The starting design is a 67-residue helical minibinder, modelled against a ferredoxin from Paenibacillaceae.

Target sequence: MHNGNRTEWFWKTIQRANSDREKLKDVLWNFELDELISFQEEFVDFSIELQDQPYTDYMEESEDGIEDIANWVVSKGKAFYDEILRNPQSLPRSVNLLSHEILYGVADEVCFEKYRKSTEVY

Starting binder sequence: RNEKKKERRREKFLKRIEEIKEEFKKLFKENGLTLEEMEKFAKEMSRRFRPAASPVIFEILEELAEQ

The predicted pose of the binder on its target:
Amino acid sequence: MHNGNRTEWFWKTIQRANSDREKLKDVLWNFELDELISFQEEFVDFSIELQDQPYTDYMEESEDGIEDIANWVVSKGKAFYDEILRNPQSLPRSVNLLSHEILYGVADEVCFEKYRKSTEVY
Amino acid sequence: RNEKKKERRREKFLKRIEEIKEEFKKLFKENGLTLEEMEKFAKEMSRRFRPAASPVIFEILEELAEQ
């Protein structure tokens, strides 16, 4: 098994959520602890790629704002994420009104509800 | 590739956890909140206001639940 399968699984899971935190929660409810941790790990991996130049040149400069924008882009799915990689100028300056579409943290919520544990992935 | 960034990010989040953990415990203890009430508040915080704060919030809940 190569890393492509884990990446494909991640983006398929994101696609099923359709930028909706409650739909993602429903999908993740069937996941085992290791899968919740893996999902959060993939999320962070893709998100931190955008939290550096040149992408941050197009964003709000606060660390919190950068995190929110990057997490939102991941939440929009693979096609949009890949478009941002090709065209960073398409990044919004802010996602304040779109925070309800951000899927980061749903894995932590599910992990606690099912297992009373943290993913410990930041 | 991203391992150094992930290490710095983890250190940042652990620091955030330590900085606010004792204040969270104090706030909930002084107000007599049950674990169930704290969980409900934490979910609302993570869902509606600061999704990026979720790992910190749920790490703190994990620790409180173990007491």

All structures and outcomes here are computed, with binding inferred from predicted complexes rather than measured. The binder's first helix lies across target I48 and Y122 and presents basic side chains to nearby acidic residues. Its second helix faces target E109, F112 and E113, the following loop reaches target D64 and I102, and the third helix runs from target Y104 to E120. Each trial alters the parent, meaning the best design so far.

Trial 1 makes R16E and R47H, which are predicted to weaken affinity. In the parent, binder R16 and R47 form salt bridges with target D64 and E109, respectively. The variant has no reliable pose, but reversing one charge and largely removing the other probably suits this acidic surface poorly.

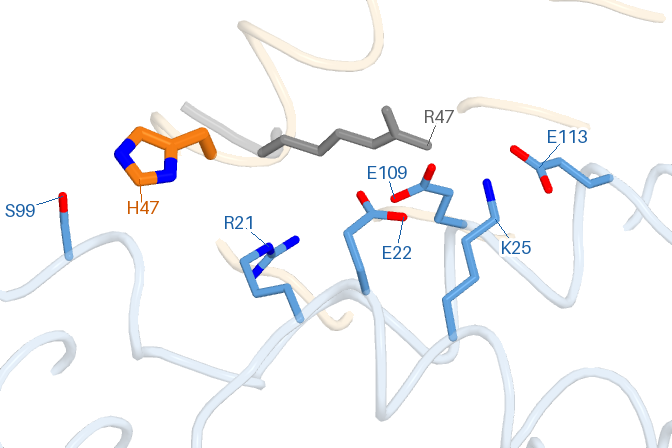
R47H near target R21, E109 and E113, with the variant laid onto the parent's pose (old side chain gray, new orange, target residues blue). Throughout, dashed lines are the polar contacts of just the one model drawn; the description keeps to bonds found in a majority of the models.

With L14M and R16K in trial 2, one would expect binding about as tight as the parent's. Methionine rests against target Y122 as leucine does, and lysine keeps the salt bridge to target D64. Both positions seem to tolerate a change that preserves their chemistry, but the parent stays.

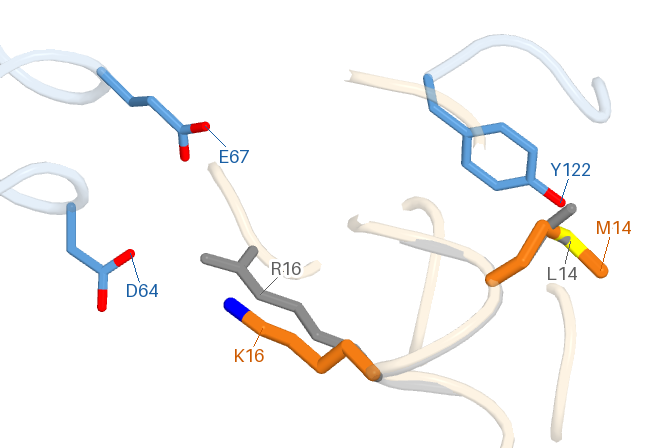
R16K and L14M with target D64, E67 and Y122.

Trial 3 combines R9L and R50Y, and the predicted interaction loses much of its strength. Binder R9 packs against target I48 and Y122, hydrogen-bonds to Q51 and pairs with E67, while binder R50 pairs with target D64. No dependable pose emerges. Leucine cannot replace arginine's polar bonds, a plausible cause, though the tyrosine may also contribute.

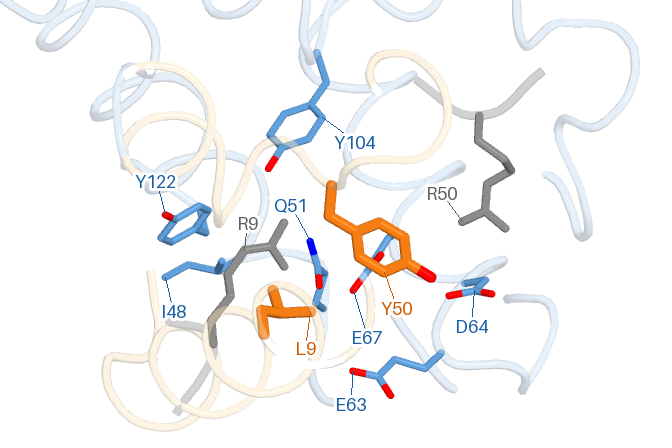
R9L and R50Y, laid onto the parent's pose, near target I48, D64, E67 and Y122.

When trial 4 makes K12R and E59K, predicted binding goes up. On the first helix, R12 keeps the salt bridge to target E67 but gives up E63. On the third, K59 replaces a like-charge encounter with target E120 by a salt bridge, and binder R10 now pairs with E120 too. Relieving that repulsion is the likelier benefit, despite a lost hydrogen bond to target Y122. Both swaps enter the parent.

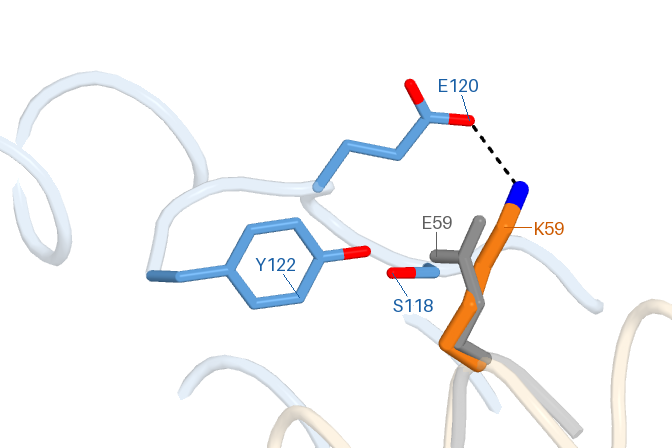
E59K with target S118, E120 and Y122.

The swaps of trial 5, I17F and L61Y, lower predicted affinity. Binder I17 touches target Y122, whereas phenylalanine finds no stable contact. Y61 still meets target F112, but binder K59 no longer packs against target E120. The larger rings may fit less well than the aliphatic side chains, so neither is kept.

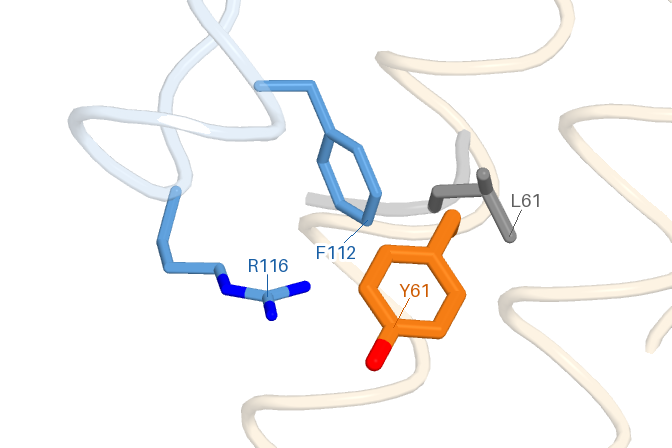
L61Y beside target F112 and R116.

Trial 6 pairs R9T with P55R, and this variant is expected to bind far more weakly. It cannot be placed with confidence. Threonine is too short to reproduce binder R9's reach to target Q51, E67 and Y122. Arginine may also crowd the spot where binder P55 nestles against target Y104, D108 and Y122.

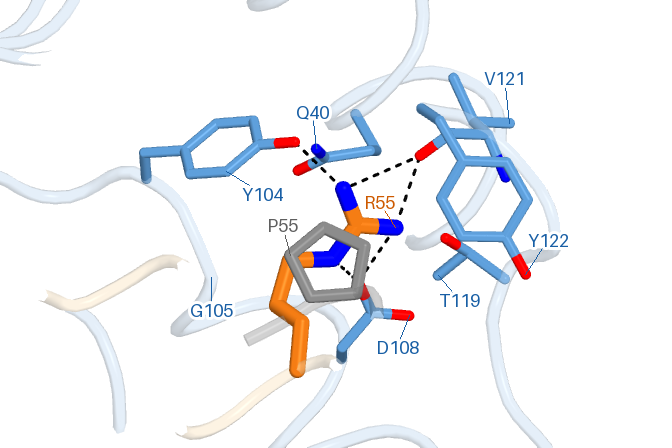
P55R among target Y104, G105, D108 and Y122.

With R9L and L14D in trial 7, the modelled interaction is much weaker than the parent's. Again there is no trustworthy pose. Besides removing binder R9's polar bonds, the pair puts a carboxylate where leucine covers target Y122. Three different partner swaps give the same result, which implicates the loss of R9 without isolating it.

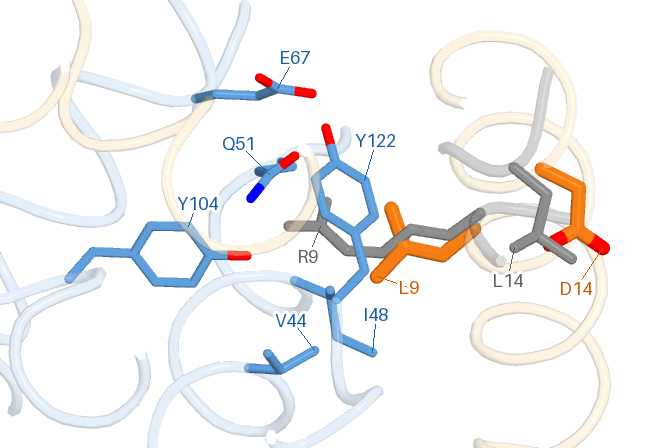
R9L and L14D near target I48, Q51, E67 and Y122.

Trial 8 introduces F49S and F58Y, and computed binding rises. Binder position 49, in the second helix, holds no lasting target contact with either residue. Y58 lies against target D108, E109 and F112, just as phenylalanine does. A hydroxyl might suit that partly acidic patch, but the contacts do not explain the gain. Both swaps are carried forward.

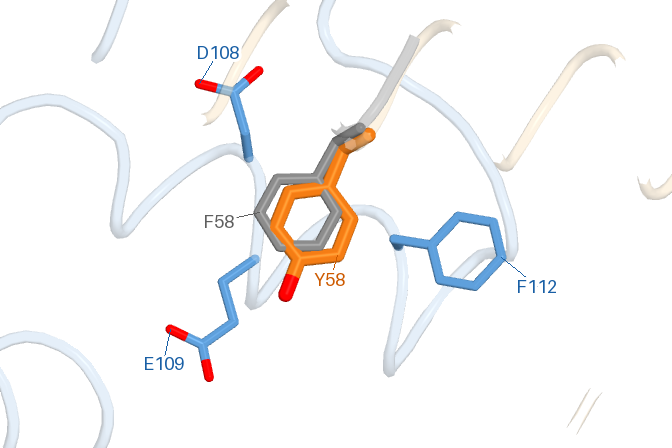
F58Y against target D108, E109 and F112.

In trial 9, L61M and E62S improve predicted affinity. Flexible methionine maintains the third helix's packing on target F112. Serine stays against target K117 and S118, giving up a hydrogen bond to the S118 backbone but removing a negative charge near target E120. Reduced repulsion is a reasonable explanation, although the methionine may share the credit. This becomes the parent.

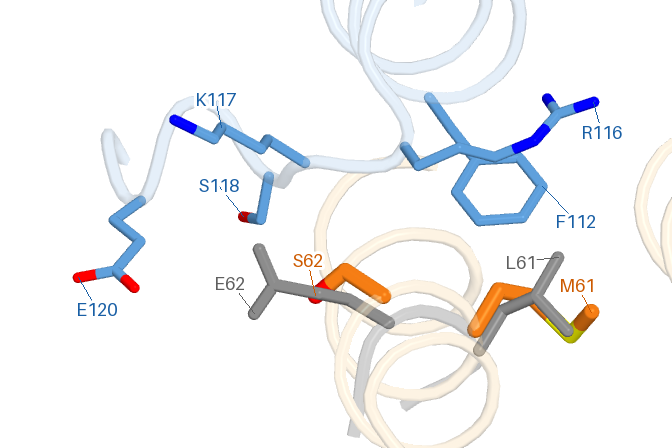
E62S and L61M with target F112, K117, S118 and E120.

One would expect the trial 10 variant, L35F with E39D, to bind about as tightly as the parent. Binder F35 touches target R116, as leucine does. The shorter D39 keeps its salt bridge to target R116 but leaves F112 and lies near the like-charged E113. The second helix apparently absorbs these shifts, and the parent is unchanged.

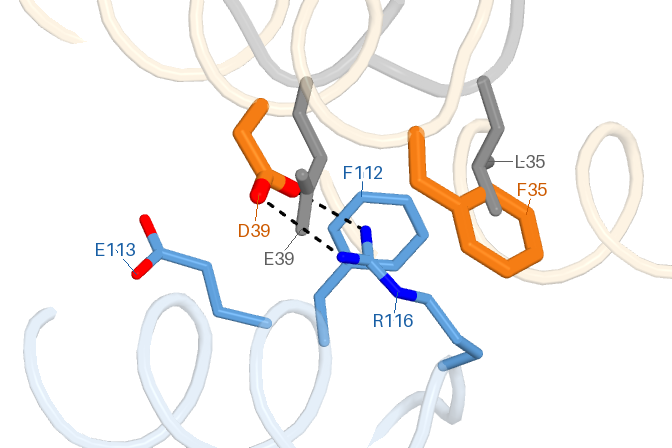
E39D and L35F with target F112, E113 and R116.

Trial 11 makes K5Y and R50W, and the predicted interaction gains strength. Binder Y5 retains packing on target I48 but lets go of Q51. In the loop, W50 hydrogen-bonds to target D64, surrendering arginine's salt bridges to D64, E67 and D68. Meanwhile, binder K43 gains a salt bridge to target E109, and the backbone of binder R47 bonds to target R21. Better seating of the second helix may outweigh the lost charge pairs. Both swaps are retained.

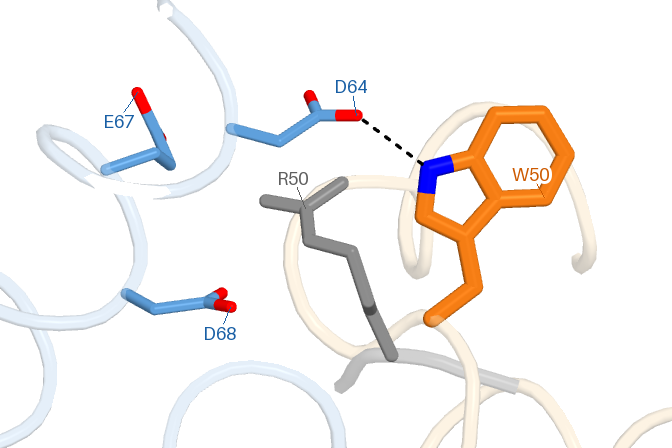
R50W beside target D64, E67 and D68.

With R48Q and P51A in trial 12, predicted binding drops steeply. Binder position 48 only grazes target R21 and S99 before and after, and alanine still touches target I102. Binder R47 does lose its packing on target R21, but the direct contacts hardly account for so large a fall. Proline may be needed to hold the loop's shape.

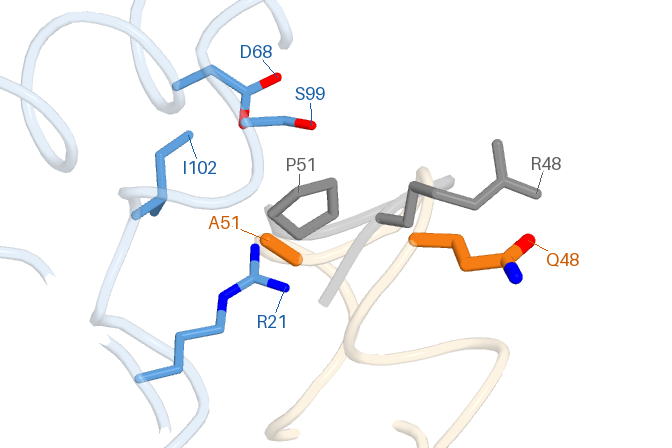
P51A and R48Q near target R21, D68, S99 and I102.

The swaps of trial 13, K43I and W50H, greatly weaken predicted affinity. Binder K43 forms salt bridges with target E109 and E113, which isoleucine scarcely reaches. H50 packs on target D64 and D68, with its hydrogen bond moving to D68, and binder R47 loses its hold on target R21. A loosened second helix could explain the result.

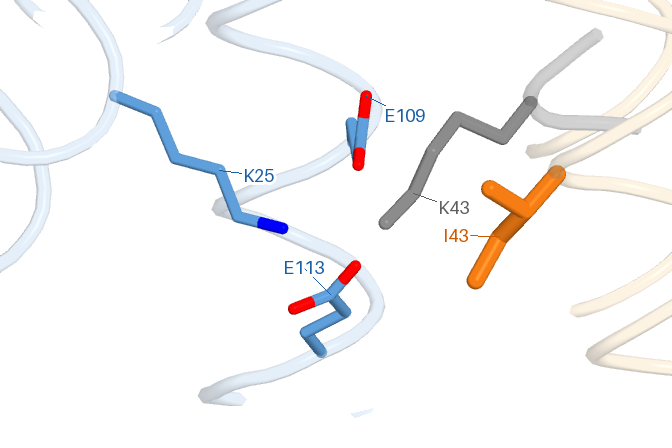
K43I with target K25, E109 and E113.

Trial 14 combines S54Q and P55S, giving a variant expected to bind much less tightly. Binder Q54 leaves target Y104 for G105 and a hydrogen bond to E109. S55 still touches target Y104 and Y122 and bonds to Y104, but binder R9 loses its own bond to that tyrosine, and binder L14 leaves Y122. The new polar bonds seem a poor exchange for the parent's fit around these rings.

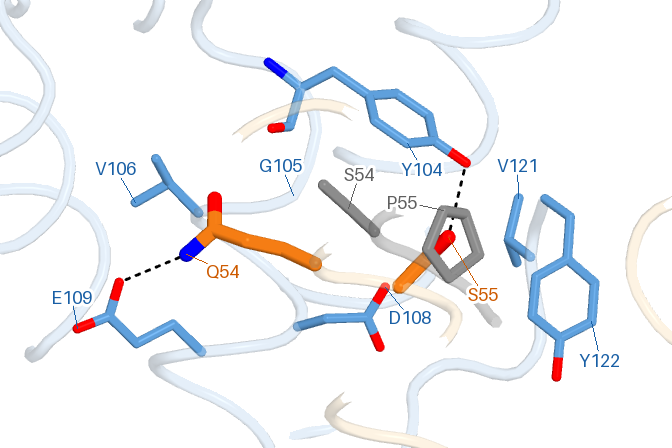
P55S and S54Q among target Y104, G105, E109 and Y122.

With R48Q and W50H in trial 15, the computed interaction loses considerable strength. Binder Q48 has no persistent target contact, while H50 keeps a hydrogen bond to target D64. Yet the salt bridges from binder R16 to target D64 and from binder K43 to target E113 disappear. Each swap also figures in an earlier large loss, so either could be disturbing how the binder sits.

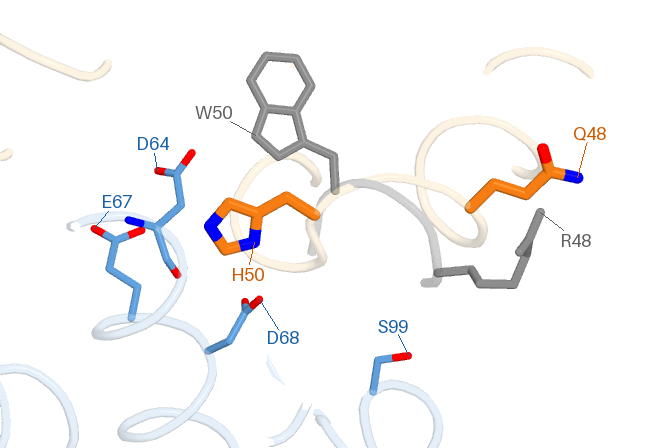
W50H and R48Q near target D64, E67, D68 and S99.

Trial 16 makes R12K and K43I, and predicted binding falls sharply. Binder K12, the starting residue, pairs with target E63 and E67, so that charge interaction survives. Binder I43 touches target E109 but cannot form salt bridges to it or to E113. Together with trial 13, this points to the loss of K43 as the likelier cause.

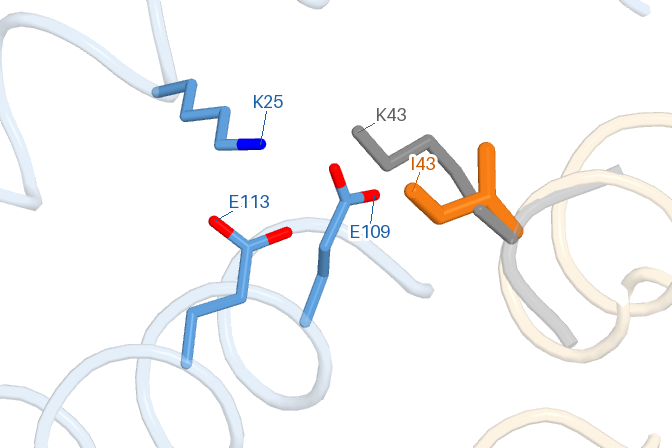
K43I beside target K25, E109 and E113.

The best design overall is that of trial 11, carrying K5Y, K12R, F49S, R50W, F58Y, E59K, L61M and E62S. Its modelled interface is confident, and it is predicted to bind far better than the starting design.

Final binder sequence: RNEKYKERRRERFLKRIEEIKEEFKKLFKENGLTLEEMEKFAKEMSRRSWPAASPVIYKIMSELAEQ

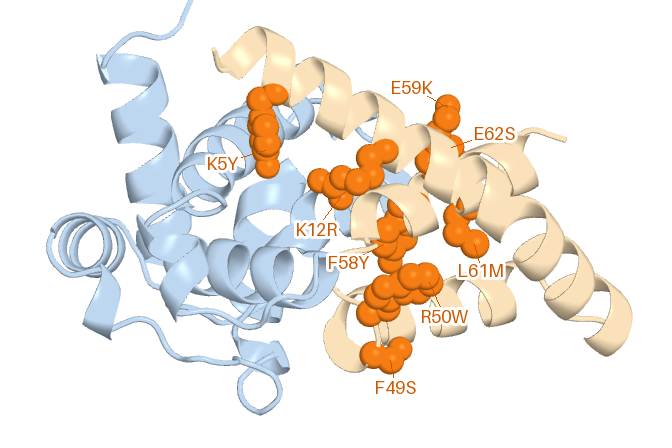
The whole final complex, with the target pale blue, the binder pale orange and side chains that differ from the start as orange spheres.

Because every swap comes paired with another, the preferences of single positions remain inferences. The predictions favor a binder that meets this target's acidic residues with well-placed positive charges: R9 at target E67, lysine or arginine at binder positions 12 and 16 near target E63 and D64, K43 and R47 at target E109, and K59 at target E120. They also favor close packing around the target's exposed rings, with binder F13, I17 and leucine or methionine at 14 on Y122, binder P55 against Y104 and Y122, and binder Y58 and M61 on F112. Near target D64, binder position 50 does best with tryptophan, so a salt bridge is not always preferred, and R48 and P51 are best left in place beside it. The predictions argue against removing R9, K43 or either proline, against acidic side chains at binder positions 14, 16, 59 and 62, and against putting aromatic rings at both 17 and 61.